Engineer: The target is a RelE/ParE family toxin from a type II toxin-antitoxin system of Campylobacterales.

Target sequence: MFDVQTLNEQVDNQIKELPVSLRAKFLSNMELLAEFGNKLGEPYVSAFGDGLFELRAKGKEGIARGFFTFQKDKIVIIFHCFIKKSQKTPRNELQKARKILSQIKGGK

Starting 64-residue minibinder: MKFLSLKTLIEIAVDYLAFKARELMEPGVENRAEILRQIAEFLRVFRKFAEKPVERMEEEERRQ

Co-folded model of the target and the binder:
């Protein structure tokens, strides 16, 4: 069983800013990620390479997306969360996620 | 590194339960059993995240 964490209080706040029903579904999918870890795949998780993954929850308001990475000792860190109203993944969100991930791996 | 805080989990639970209570009270609601099942599933998930109390409580105390 994996231990799913958020990077900091700012990520907690990003999750709280999701619409209520979508927030609950995102939490439910976080539990699936805790249970299945790297075995959890589509439609819940997308891989972007270099240890970058995206947890998804779909609802009426759009798609909640949480970028995450795996750490030692079965730890999952969700470090960036946002809602997408369109099918297109914003390039700026992906670039931000890769920067944050490099900071996590650099131990900053 | 931080955990999803207990404060955040409680706030999520309060908001969700309030939302579902409003759905149960809607005129013409036809699926009360399904709404109740959704609430039960949410509480099951909430409990699993709340079962990490020691590290979360210690982290919360450090922020205080």
């Amino acid at each position: 069983m994996f231990d799913v964490q958020t990077l900091n209080e700012q990520v907690d706040n990003q999750i709280k800013e999701l619409p209520v029903s979508l927030r609950a579904k995102f939490l439910s999918n976080m539990e699936l990620l805790a249970e299945f870890g790297n075995k959890l795949g589509e439609p819940y998780v997308s891989a972007f390479g270099d240890g970058l993954f995206e947890l998804r929850a779909k609802g009426k308001e759009g798609i909640a997306r949480g970028f995450f990475t795996f750490q030692k000792d079965k730890i999952v860190i969700i470090f960036h969360c946002f809602i997408k109203k369109s099918q297109k993944t914003p390039r700026n969100e992906l670039q931000k996620a890769r920067k944050i991930l490099s900071q996590i791996k650099g131990g900053k | 590194m931080k955990f999803l805080s207990l404060k955040t989990l409680i706030e999520i639970a309060v908001d969700y339960l309030a939302f579902k209570a409003r759905e149960l009270m809607e005129p013409g609601v036809e699926n009360r059993a399904e709404i109740l099942r959704q609430i039960a599933e949410f509480l099951r998930v909430f409990r699993k995240f709340a079962e990490k109390p020691v590290e979360r409580m210690e982290e919360e105390e450090r922020r205080q």

How does it sit?

Analyst: It has no reliably predicted position on the target. All structures and binding effects here are computed, not measured. Each step alters the binder and is compared with the reference, the best design so far.

Engineer: By your best estimate, does M1P plus D15E, or M1->P + D15->E, strengthen, weaken or preserve binding?

Analyst: Strengthens, by this estimate, so this becomes the reference. A defined pose appears: P1, in the binder's opening loop, grazes target Q5, and E15, in its first helix, forms a salt bridge with target R23. Glutamate's extra reach may help, but neither swap can be credited alone.

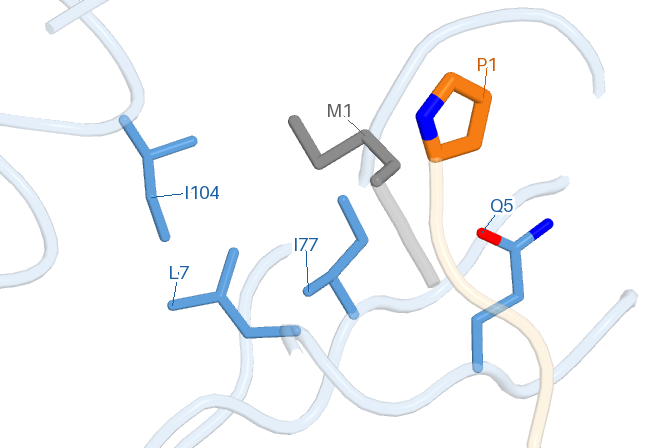
M1->P near target Q5, L7 and I77, with the old side chain gray, the new one orange and target residues blue. Throughout, dashed lines are the polar contacts of just the one model drawn; the text goes by what most predictions agree on, which may be fewer bonds.

Engineer: Would R44->F + K52->H lose grip on the target?

Analyst: Yes, its predicted grip loosens sharply, and the pose becomes uncertain. In the binder's second helix, R44 and K52 only brush target E31 and D3. Removing positive charge near these acids may matter more than such light contacts suggest.

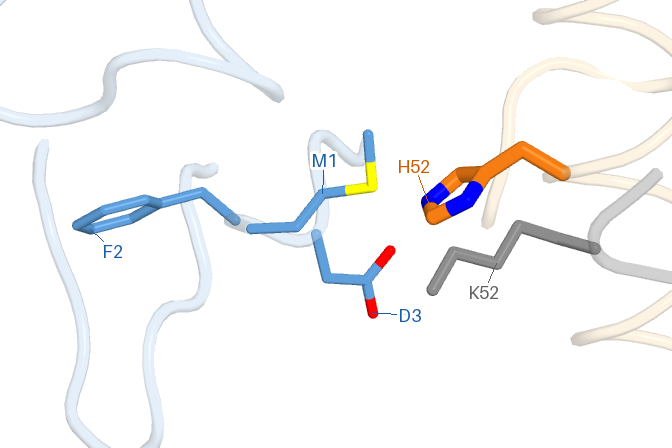
K52->H near target M1, F2 and D3.

Engineer: Does I12->E bring stronger binding than the reference?

Analyst: No, predicted binding weakens greatly, with no dependable pose. I12, in the first helix, rests against target K16 and R23. Although both are positive, their long stems probably want a hydrophobic neighbour here.

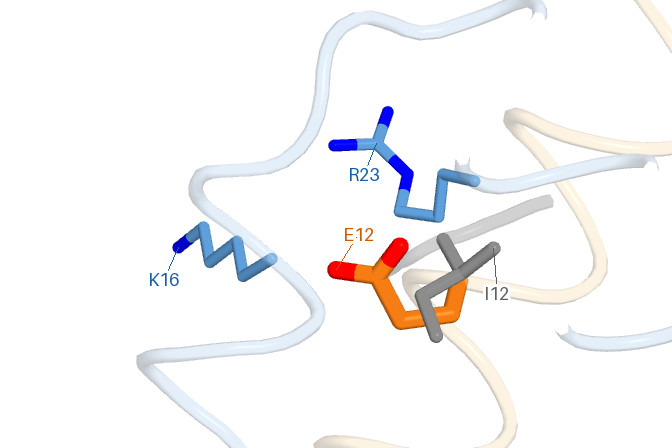
I12->E beside target K16 and R23.

Engineer: Does L4->D tend to improve or spoil binding?

Analyst: It spoils it badly in the model, leaving no settled pose. Loop residue L4 lies against target T6 and D12. Aspartate likely sacrifices that packing and repels D12.

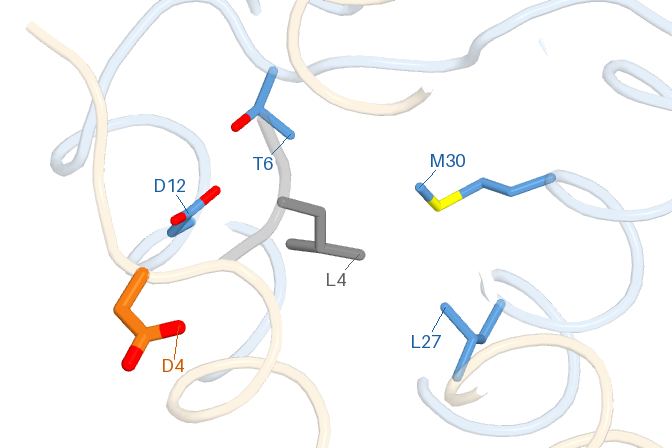
L4->D, laid onto the earlier design's pose, near target T6, D12, L27 and M30.

Engineer: What's the verdict on V45->H?

Analyst: Unfavourable, with weaker predicted binding and an uncertain pose. V45 sets the second helix against target L27 and S28, where a larger, more polar ring may fit poorly.

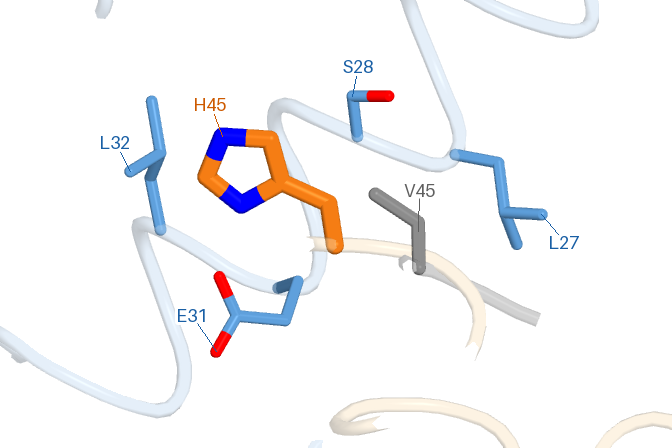
V45->H near target L27, S28 and E31.

Engineer: What's your estimate for E15->F?

Analyst: Much weaker binding, by this estimate, and no reliable pose. Phenylalanine cannot replace the salt bridge to target R23, which suggests that this charge pair helps anchor the first helix.

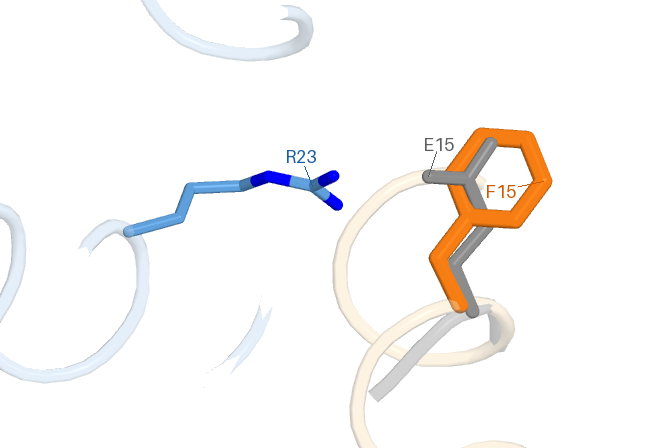
E15->F, laid onto the earlier design's pose, beside target R23.

Engineer: Would F19->L loosen the grip?

Analyst: No, the modelled grip tightens, and we keep the swap. Both side chains meet target V20 from the first helix, while binder V45 gains contact with target E31. The smaller leucine may let the helices settle more closely.

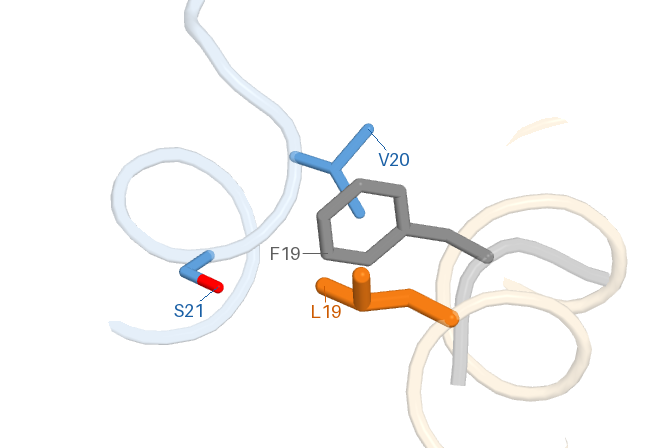
F19->L beside target V20 and S21.

Engineer: Does I12->K + V45->I bind more strongly than the reference?

Analyst: No, computed binding is far weaker, and the pose is unresolved. The reference has I12 against target R23, and V45 against target L27, S28 and E31. Lysine could repel R23, or isoleucine could crowd its neighbours; this step cannot separate the two.

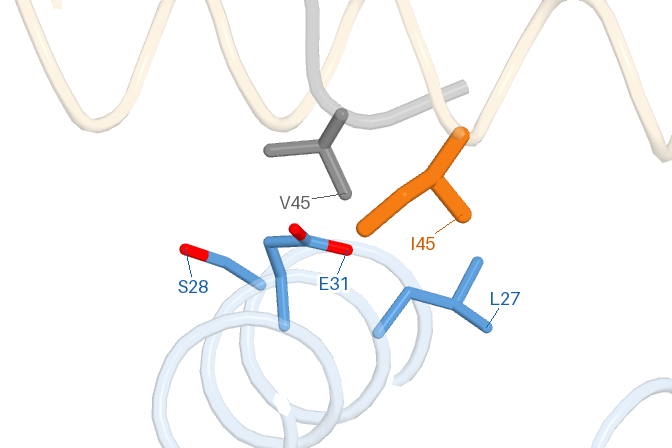
V45->I near target L27, S28 and E31.

Engineer: Does K2->M improve or spoil things?

Analyst: It spoils predicted binding. Methionine keeps the loop's backbone-to-backbone hydrogen bond with target T6 and its contact with target N8. It loses lysine's salt bridge to target D12, its packing against target E9 and further hydrogen bonding to T6. This acidic patch seems to want a positive charge.

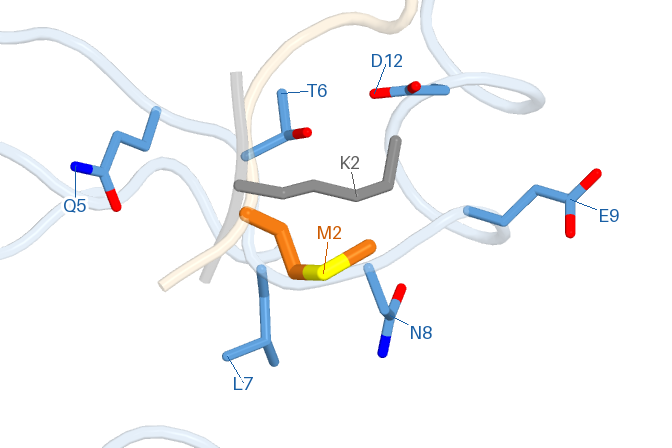
K2->M near target T6, N8, E9 and D12.

Engineer: And the verdict on L19->Q?

Analyst: Very unfavourable, with much weaker predicted binding. Glutamine still touches target V20 and even adds a hydrogen bond to target S21. That bond presumably fails to repay the cost of taking a polar group out of water beside valine.

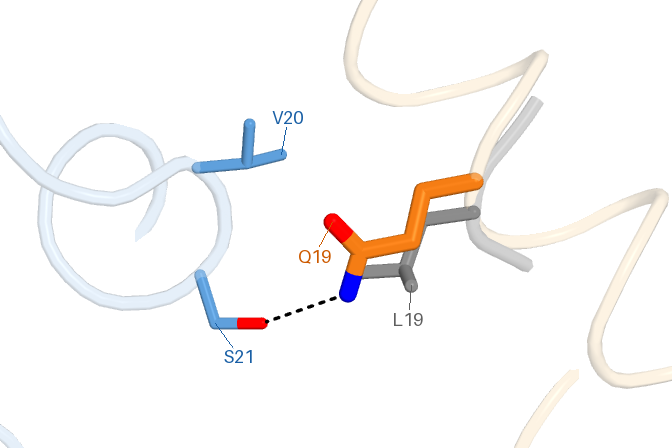
L19->Q beside target V20 and S21.

Engineer: Would you estimate that K2->R strengthens, weakens or preserves binding?

Analyst: Strengthens, by this estimate, giving a new reference. Arginine retains the salt bridge to target D12, the packing against target N8 and E9, and the backbone pairing with target T6, though other hydrogen bonding to T6 drops away. The contacts don't explain the gain; arginine's broader charged tip may suit the patch.

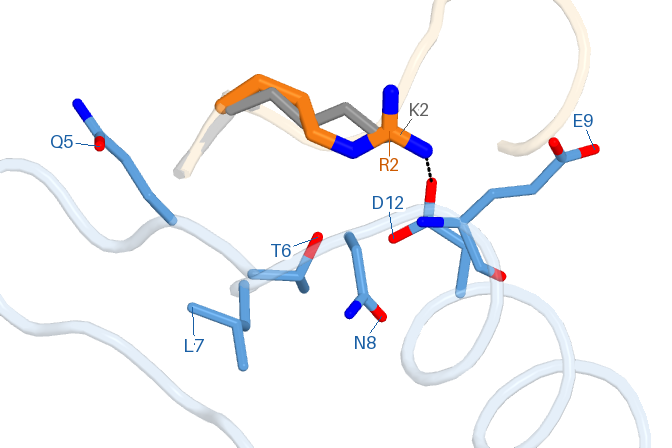
R2 in the K2->R swap, near target T6, N8, E9 and D12.

Engineer: Would R2->N cost it grip?

Analyst: Yes, a great deal in the prediction. Short, neutral asparagine holds on to target T6 and N8 but loses E9 and the D12 salt bridge. As with methionine, backbone pairing appears insufficient without a long, positive side chain.

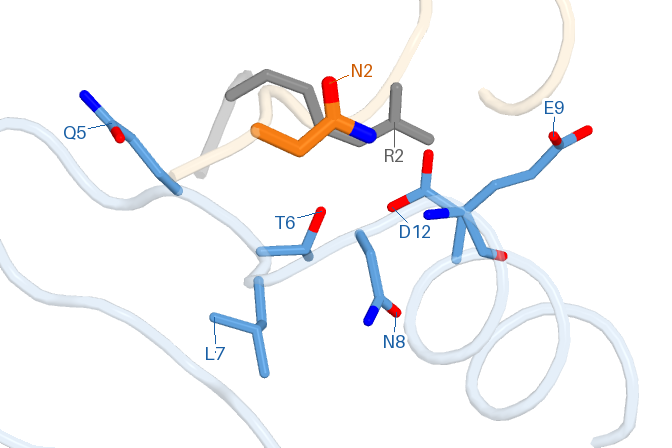
R2->N near target T6, N8, E9 and D12.

Engineer: Does F49->M beat the reference?

Analyst: Yes, stronger binding is predicted, and it carries forward. This second-helix position keeps target L27 and M30 but lets go of E31, as do binder V45 and R44, the latter losing a salt bridge. Binder I12 now reaches L27. In the loop, P1 gains packing with target Q5 and R2 gains hydrogen bonding with target T6, while L4 loses T6. Flexible methionine may let the whole binder reseat on the hydrophobic patch.

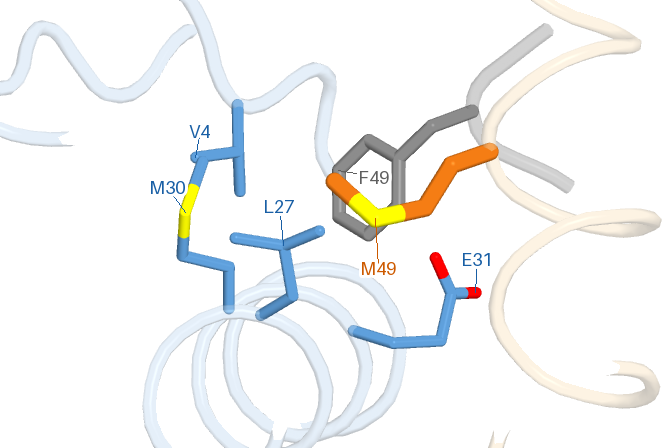
F49->M near target L27, M30 and E31.

Engineer: Does L4->M + N31->R tend to help or harm?

Analyst: It harms modelled binding. M4 keeps target D12 and adds I15, while binder loop position 31 has no lasting target contact either way. However, binder R2, F3 and I12 lose target N8, Q5 and L27, respectively. Those losses may explain the drop, though either swap could be responsible.

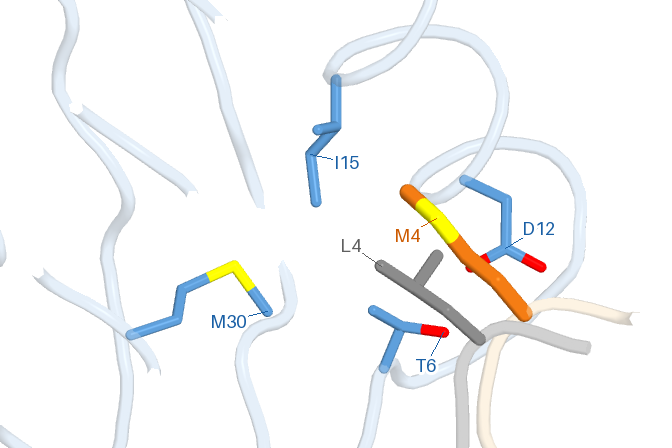
L4->M near target T6, D12 and I15.

Engineer: What's the verdict on F3->Q?

Analyst: Neutral. Predicted binding is about unchanged, so F3 stays. Its ring lies along target strand residues D3, V4 and Q5, whereas glutamine hydrogen-bonds to D3. Binder R2 and L4 gain contacts with target T6, and R2 loses target E9. The trades seem to cancel.

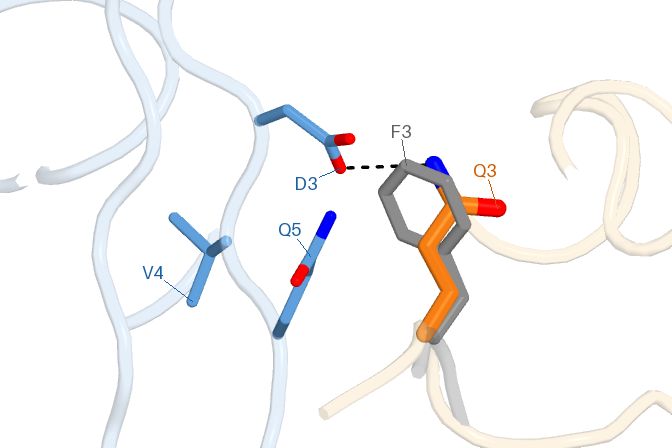
F3->Q beside target D3, V4 and Q5.

Engineer: What's your estimate for L4->F + E15->A?

Analyst: Far weaker binding, by this estimate, with no trustworthy pose. Alanine removes the salt bridge to target R23, and phenylalanine puts a bulky ring where leucine meets target D12. The result fits the earlier loss with E15->F, but the ring may contribute too.

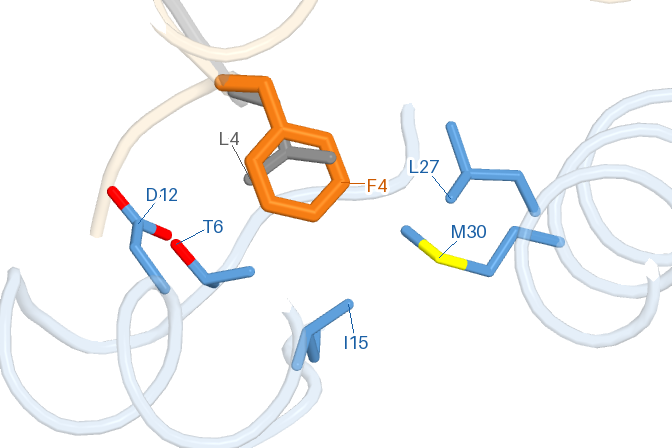
L4->F near target T6, D12 and I15.

Engineer: Would S5->P lose grip?

Analyst: No, its predicted grip tightens, making it the reference. Serine has no steady target contact, and proline only skims target D12. Binder L4 regains target T6, while P1 loses target Q5 and R2 loses some hydrogen bonding to T6. The contacts give no clear reason; proline may stiffen the loop in a useful shape.

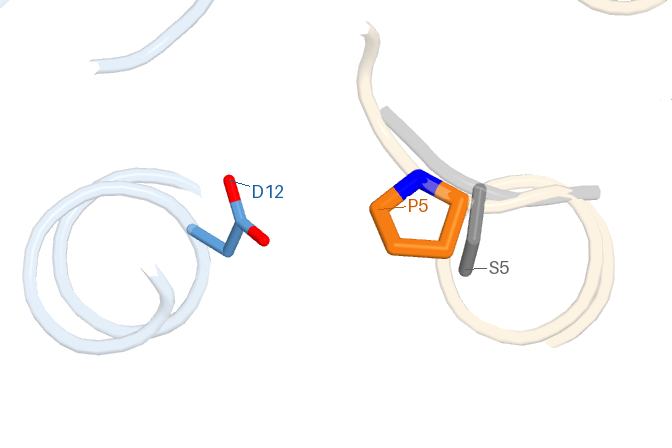
S5->P near target D12.

Engineer: Does P1->I bring stronger binding?

Analyst: No, computed binding weakens. Isoleucine keeps proline's contact with target I77, adds packing against target Q5 and L7, and forms a backbone hydrogen bond with L7. These additions don't explain the loss, though proline's rigidity may be worth more.

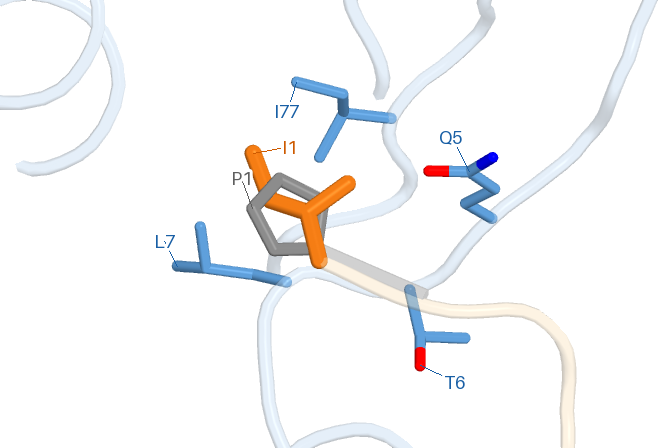
P1->I near target Q5, L7 and I77.

Engineer: Does L4->M + A40->E improve or spoil binding?

Analyst: It seems to do neither in the model, so the reference stands. Methionine keeps target D12 but loses T6, and second-helix position 40 makes no steady target contact before or after. Methionine looks tolerable in this setting, although the two swaps could offset each other.

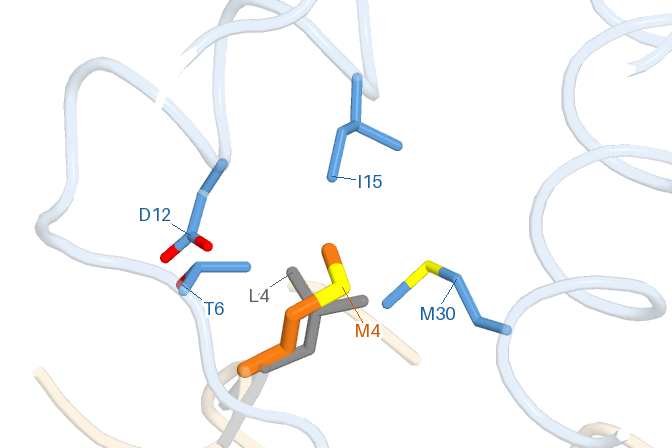
L4->M near target T6, D12 and M30.

Engineer: Which design comes out best overall?

Analyst: The one carrying M1->P + K2->R + S5->P + D15->E + F19->L + F49->M. It has a confidently modelled interface and is predicted to bind far better than the start.

Its sequence: PRFLPLKTLIEIAVEYLALKARELMEPGVENRAEILRQIAEFLRVFRKMAEKPVERMEEEERRQ

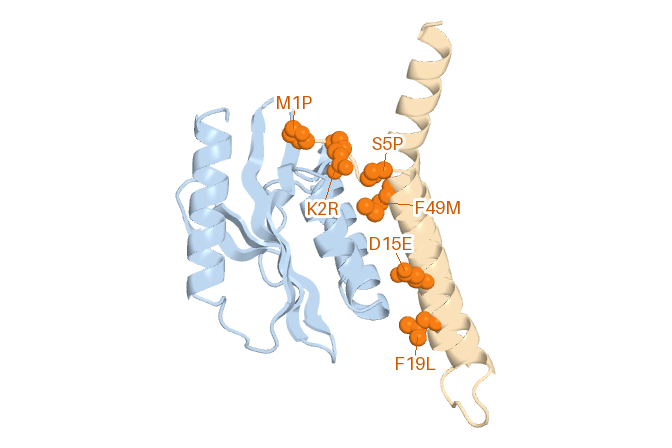
The final complex, with the target pale blue, the binder pale orange and side chains that differ from the start as orange spheres.

Engineer: So what does this target want from a binder?

Analyst: The predictions favor an opening loop that pairs its backbone with target T6 and offers a long positive residue at position 2, preferably arginine, to target D12. They favor prolines at binder positions 1 and 5 and leucine at 4, while 3 accepts phenylalanine or glutamine.

On the first helix, they favor glutamate at 15 for target R23, hydrophobic I12 against target K16, R23 and L27, and leucine at 19 against target V20. On the second, they favor compact V45 and flexible M49 over target L27. Other modelled contacts are never varied alone: binder T8 and E11 meet target K16, Y16 and F42 meet target A24, K48 meets target E31, and K52 pairs with target D3.

The predictions argue against removing the charge at binder positions 2 or 15, putting acids at 4 or 12, and placing glutamine at 19 or histidine at 45. An added hydrogen bond or contact is not, by itself, a sign of better predicted binding.